The binder covered a surface of a bacterial thioredoxin family protein where a largely nonpolar patch lies beside cysteine-bearing loops, with charged side chains around the rim. All structures and binding effects described here were computed rather than measured.

Target sequence: MARLTLGDPAPPFDLPAVDGQTRSLEDYEGLPVAVVFSCCHCPYVVAWEDRLNGAARDYEGRAGLVAVNSNAGYLGDSFEDMRERATEKGFVFPFLSDESQDVARAYGAARTPEVFLFDEDHRLAYHGAPDSDYADEEGAEPWLRQALDSVLAGEAPPLAETPPVGCSIKWDA

The starting design, a 65-residue minibinder that met this surface with two helices, was the first template: QSRRKLLLRAYLMRRDFVEEIKEERRRANGEDVEDLTFDNMEFEDEEEERHHRRMLRFIENYLRQ

Structure prediction before any mutation:
Amino acid sequence: MARLTLGDPAPPFDLPAVDGQTRSLEDYEGLPVAVVFSCCHCPYVVAWEDRLNGAARDYEGRAGLVAVNSNAGYLGDSFEDMRERATEKGFVFPFLSDESQDVARAYGAARTPEVFLFDEDHRLAYHGAPDSDYADEEGAEPWLRQALDSVLAGEAPPLAETPPVGCSIKWDA
Amino acid sequence: QSRRKLLLRAYLMRRDFVEEIKEERRRANGEDVEDLTFDNMEFEDEEEERHHRRMLRFIENYLRQ
């Protein structure tokens, strides 16, 4: 499975969201979109989820953020668990279930959280972690937000790739 | 109730962290670490400890919130 590289087109998705809608890449036509592979219980996701929610809120109308859970067969990551978590945390981003894991495979995603930001033409502009430090938000270099600002200004992000940090996606055998 | 949900979430976070370390050791060294638990965790060297100590502390502190 080939890994996405900068400038590659976004692989499509068409997945059920916990809010009852089906969401697809086409819903973000003409907008930058961050596709974030996620789950309900990975401690790295738990550490970063409020910051991801804040970014979704702050860029609303200018860029999309969607979370994709490819761990649906794993205990604690069911669609109902996702809906419950989204309600508890007040997620303002769509939370999508990738039950087949086809979307994760197409993206070459391996971790949660793992960020793929596409520019307004849906070409990969940033791949990596949400920021430089899950444990210290104030001290963290805000990589995703820097990339979003750059893309919205029509510029390349200053750091277009950073190492993802997170738990491995739980692949079906 | 909120307390039960918090405890279950902390348990699942611990499970996920332990499984990730097991996977890293399998990938790096081919090690069989099936008896590793959150409570008996020992790091093999200073680099491994540095990489994981902050998350271990985050998980341990989760129930204090």

## Trial 1: K5L, D16N, E19D

Bearing K5L, D16N and E19D, the binder was predicted to bind far less strongly. K5 had formed a salt bridge with target E84, and D16 hydrogen bonds with target Y74 and the C42 backbone, while E19 only grazed Y74. Leucine cannot supply that bridge, but the variant could not be placed reliably, leaving the cause uncertain.

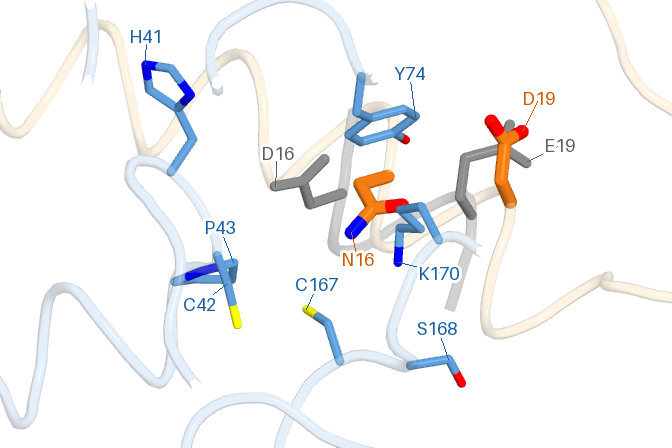
D16N and E19D, overlaid on the earlier pose near target C42 and Y74, with old side chains gray, new ones orange and target residues blue. Here and below, any dashes link polar atoms that lie close in one sampled model; a bond that most other predictions lack is treated as absent in the text.

## Trial 2: D16A, E20T, E42V, L56A

There was reason to expect that D16A, E20T, E42V and L56A made binding stronger, and this variant became the template. A16 traded aspartate's hydrogen bonds for light contact around target C42. T20 kept contact with target C167 and the S168 backbone and added a hydrogen bond to K170, while the salt bridge to target R111 passed from binder position 20 to E24.

Binder L12 gained packing on target L75, and binder F17 on target Y44, suggesting that the shorter side chains let the first helix settle. Positions 42 and 56 made no lasting contact.

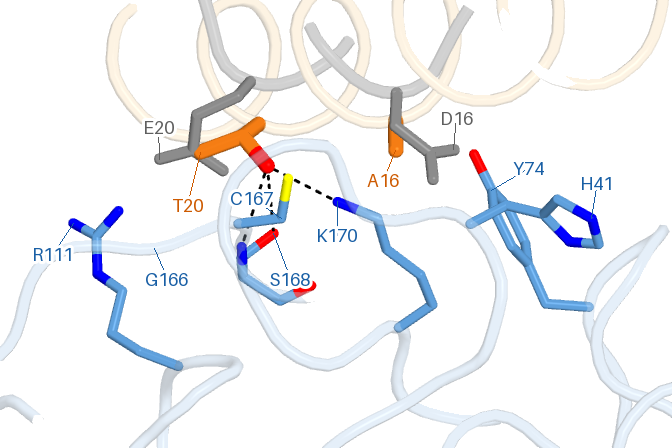
E20T and D16A beside target H41, Y74, R111, C167, S168 and K170.

## Trial 3: Q1M, L8R, R14K

In simulations, the Q1M, L8R and R14K variant was predicted to bind less favorably than the template. M1 brushed target R85 and E88, R8 brushed H41, G76 and D81, and position 14 stayed clear. Binder F58 lost its packing on target P43, although no single swap could be blamed.

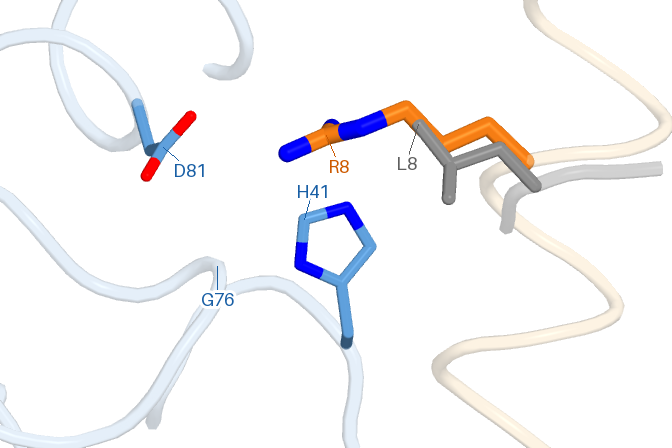
L8R near target H41, G76 and D81.

## Trial 4: N29T, D45S, H52F

With N29T, D45S and H52F, the binder was predicted to bind more strongly, and all three were carried forward. None of these positions held a steady contact before or after, so the interface did not explain the gain.

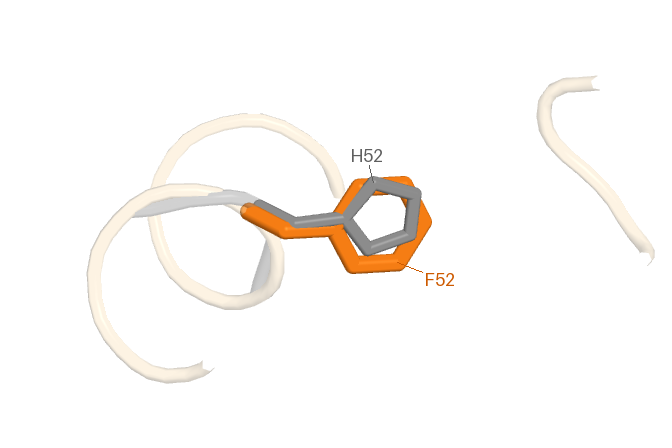
H52F, with no target residue near enough to draw.

## Trial 5: A16G, F17L, E19L, E23M

A16G, F17L, E19L and E23M were expected to weaken binding. G16 touched less of the target than alanine, and glycine tends to loosen helices. L17 still packed on target Y44 and L19 met K170, but M23 replaced a hydrogen bond to S168 with packing. Binder M55 and F58 also lost contacts with target Y134, which may have outweighed new packing of binder I59 on target P43.

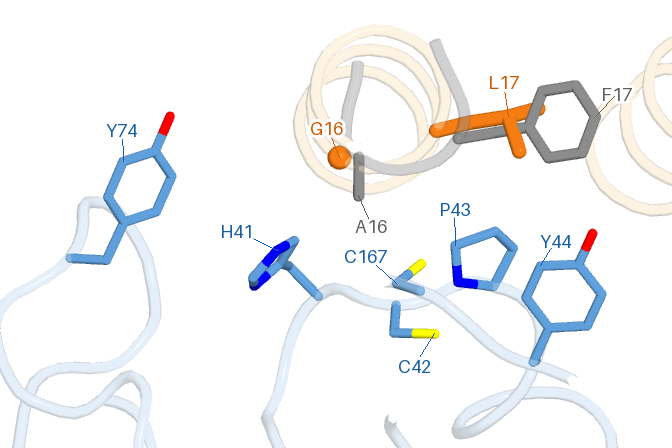
A16G and F17L near target C42, P43, Y44 and C167.

## Trial 6: L7R, D32N, N61R

The L7R, D32N and N61R variant was computed to bind about as favorably as the template, which was retained. All three positions stayed off the interface, and added packing of binder I59 on target P43 brought no evident benefit.

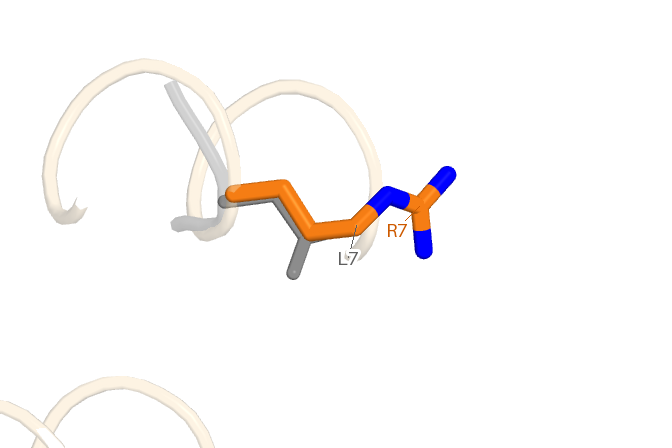
L7R, with no target residue within drawing range.

## Trial 7: L8R, A10V, E34D

Carrying L8R, A10V and E34D, the binder was predicted to bind more strongly and became the template. Unlike leucine, R8 reached the target, lightly touching L75, G76 and the oppositely charged D81; positions 10 and 34 remained clear. Binder R9 gained a hydrogen bond to the target's C40 backbone, and binder I59 packed on target P43. Since L8R had also appeared in the less favored variant of trial 3, it could not be credited alone.

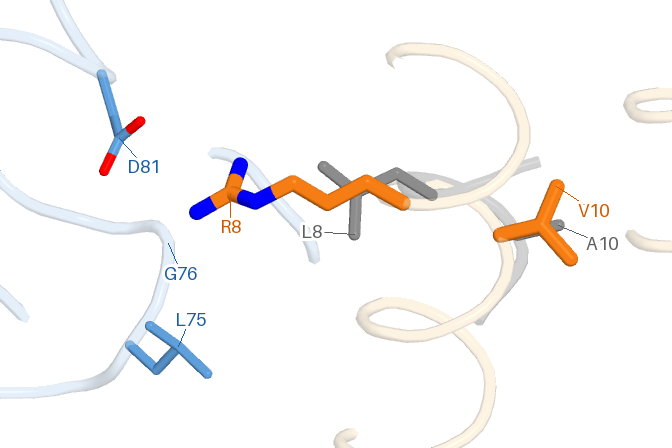
L8R and A10V, with target L75, G76 and D81.

## Trial 8: K5R, R8L, M13W, A16D

There was reason to expect that K5R, R8L, M13W and A16D made binding much weaker. R5 lost lysine's salt bridges to target E84 and E88, L8 withdrew from the surface, and binder R9 lost its hold on target C40 and R85. W13 retained methionine's packing on target P43 and V46, and both it and D16 hydrogen-bonded to H41. These larger central residues may have gained contacts at the expense of those near the helix's start.

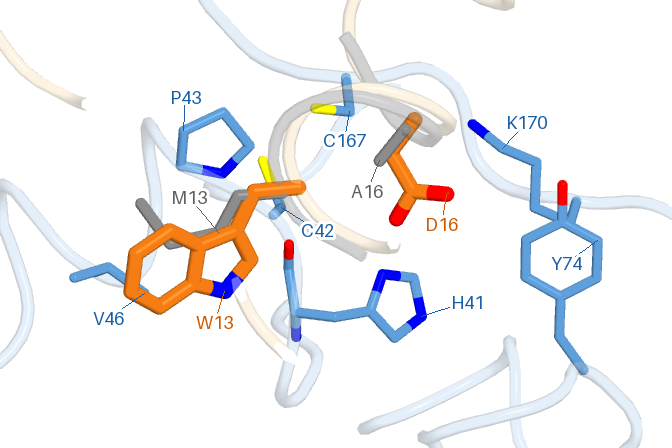
A16D and M13W against target H41, P43, V46 and C167.

## Trial 9: K5R, R9K, E24N

In simulations, the K5R, R9K and E24N variant was predicted to bind less favorably than the template. R5 again failed to reproduce lysine's salt bridges. K9 paired with target E88 but lacked arginine's bond to the C40 backbone, and N24 reduced the salt bridge with target R111 to a hydrogen bond. Preserving charge or polarity apparently did not preserve the geometry these contacts needed.

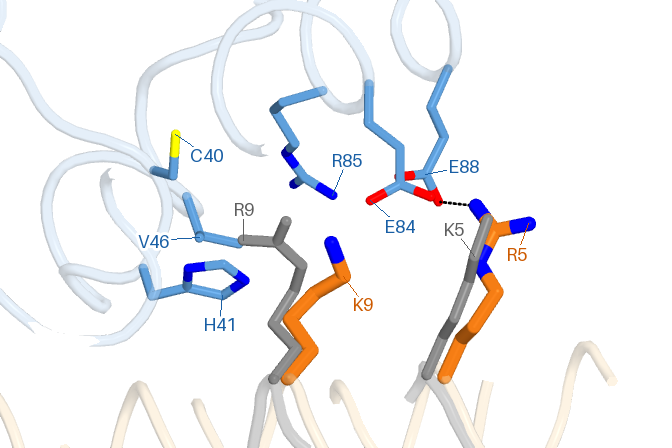
R9K and K5R near target C40, E84, R85 and E88.

## Trial 10: M13L, R27E, I59L

Bearing M13L, R27E and I59L, the binder was predicted to bind less strongly. L13 kept the packing on target P43 and V46 and added H41 and C42, while E27 removed a positive charge near target R111 without forming a bridge. L59 only grazed P43, where isoleucine had packed, a possible cost of the changed branching.

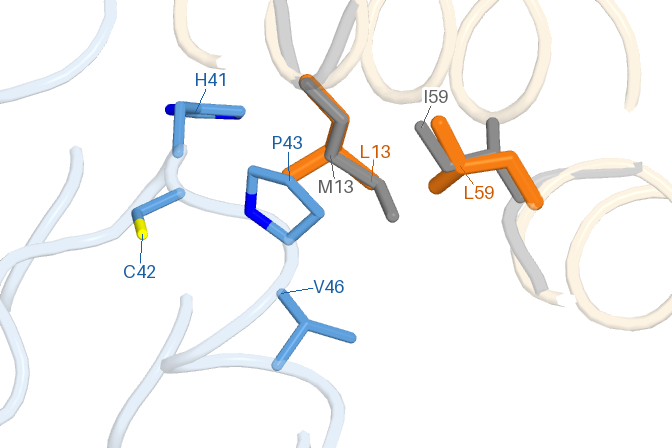
M13L and I59L around target H41, C42, P43 and V46.

## Trial 11: R9G, A16Q, E24L, R27W

R9G, A16Q, E24L and R27W were expected to weaken binding greatly. G9 gave up the bond to target C40, L24 the bridge to R111, and binder K5 lost its bridge to target E84. W27 made no steady contact. Q16 packed more extensively than alanine and bonded to the target's C42 backbone, evidently without offsetting the polar losses.

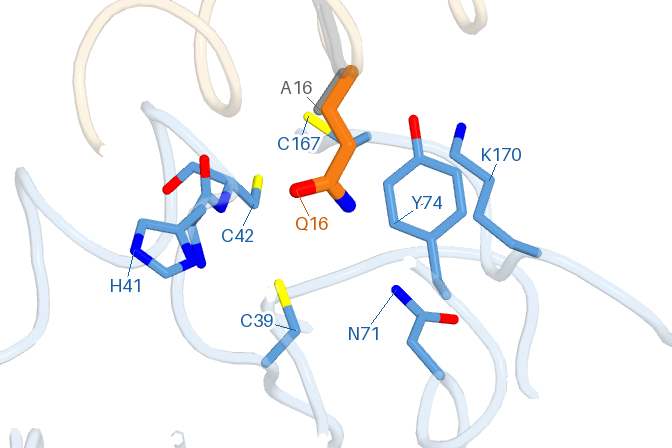
A16Q among target C42, Y74, C167 and K170.

## Trial 12: T20I, E23F, R54Y

The T20I, E23F and R54Y variant was computed to bind far less favorably than the template and had no dependable pose. T20 and E23 had hydrogen-bonded to the target's S168 loop, and R54 had paired with target D133. Replacing these polar partners with greasier side chains was a plausible cause.

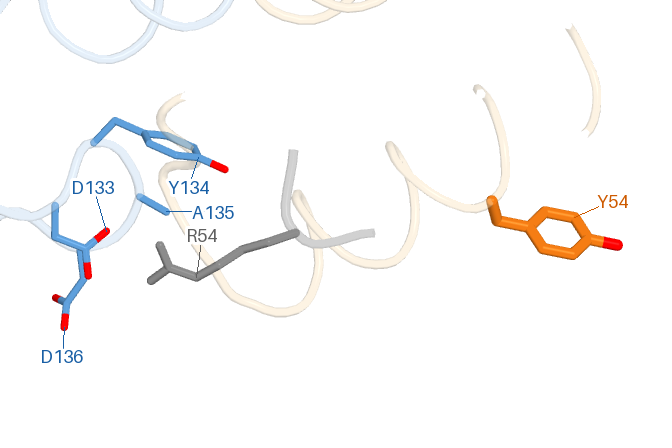
R54Y, overlaid on the earlier pose beside target D133 and Y134.

## Trial 13: L12F, F17V, F58P, Y62W

With L12F, F17V, F58P and Y62W, the binder was predicted to bind far less strongly, and its placement was uncertain. L12 had packed on target H41 and L75, F17 on Y44, F58 on V46, A47 and Y134, and Y62 on V46. All four swaps reshaped this nonpolar face, and proline probably disrupted the second helix.

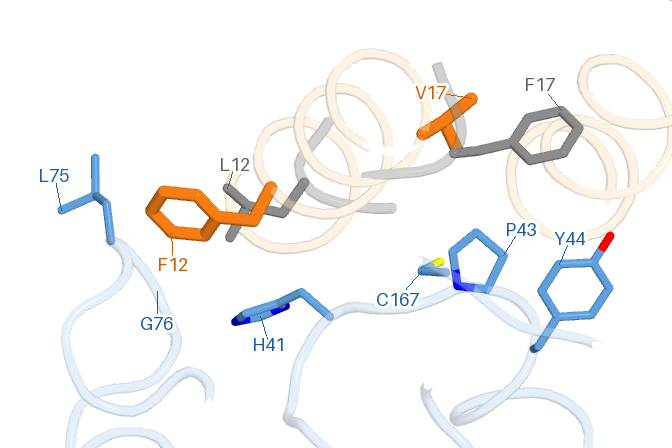
L12F and F17V near target H41, Y44 and L75.

## Trial 14: E23Y, E24G, F58I

There was reason to expect that E23Y, E24G and F58I made binding much weaker. No reliable pose emerged, but the swaps removed the carboxylates that had engaged target S168 and R111, together with the ring spanning V46, A47 and Y134. Any of these losses could have contributed.

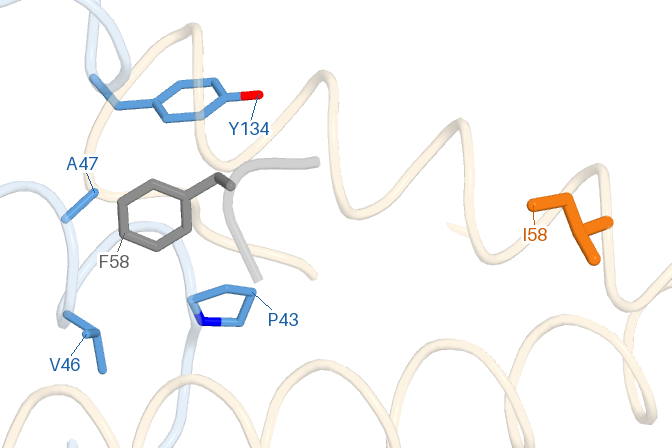
F58I, overlaid on the earlier pose by target P43, V46, A47 and Y134.

## Trial 15: R15H, A16F, F17W, E23M

In simulations, the R15H, A16F, F17W and E23M variant was predicted to bind far less favorably and lacked a trustworthy pose. R15 had only skimmed target Y74 and L75. Bulkier rings at 16 and 17 may have crowded the target around C42 and Y44, while methionine lacked E23's carboxylate for bonding to target S168.

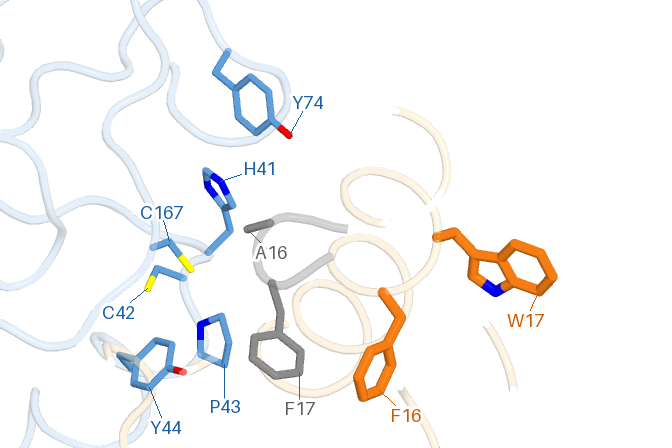
A16F and F17W, overlaid on the earlier pose near target C42, P43, Y44 and Y74.

## Trial 16: F17I, E23N, Y62F

Bearing F17I, E23N and Y62F, the binder was predicted to bind less strongly. N23 preserved the hydrogen bond to target S168, and F62 the packing on V46. I17, however, packed on target P43 instead of Y44, making the lost aromatic contact a plausible explanation.

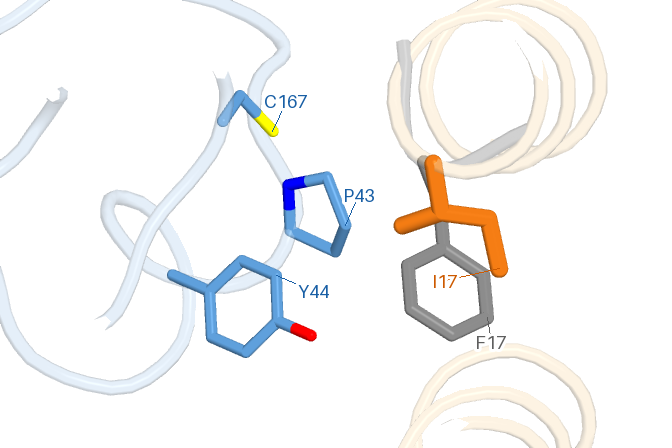
F17I beside target P43, Y44 and C167.

## The resulting design

The best design was that of trial 7, which accumulated the swaps of trials 2, 4 and 7. It was predicted to bind far better than the start, with a confidently modelled interface.

Final sequence: QSRRKLLRRVYLMRRAFVETIKEERRRATGEDVDDLTFDNMVFESEEEERHFRRMARFIENYLRQ

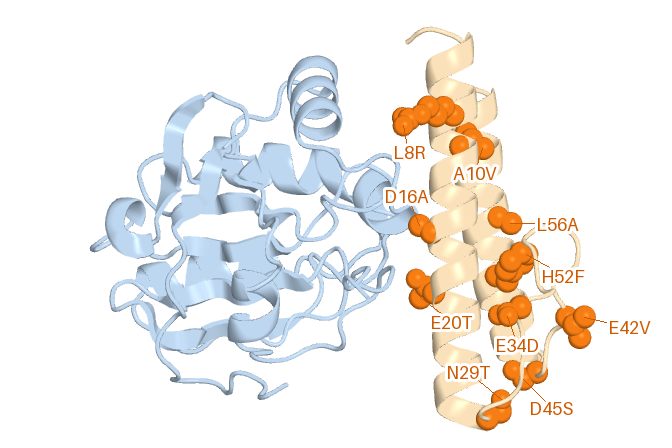
The final complex, with the target pale blue, the binder pale orange and side chains changed from the start as orange spheres.

Because swaps were always grouped, preferences at single positions remained inferences. The predictions favored a nonpolar core of binder L12, M13, F17, M55, F58, I59 and Y62 over target H41, P43, Y44, V46, A47, L75 and Y134, with phenylalanine at 17 and 58. Beside the target's cysteines, they favored compact side chains: alanine at 16 and hydrogen-bonding threonine at 20.

Around this core, the favored binder residues were K5 for target E84 and E88, R9 for the C40 backbone, E23 for S168, E24 for R111 and R54 for D133. The predictions argued against glycine or proline at helical contact positions, added bulk at 13 and 16, and nonpolar replacements for the polar rim, even where a swap made new contacts of its own.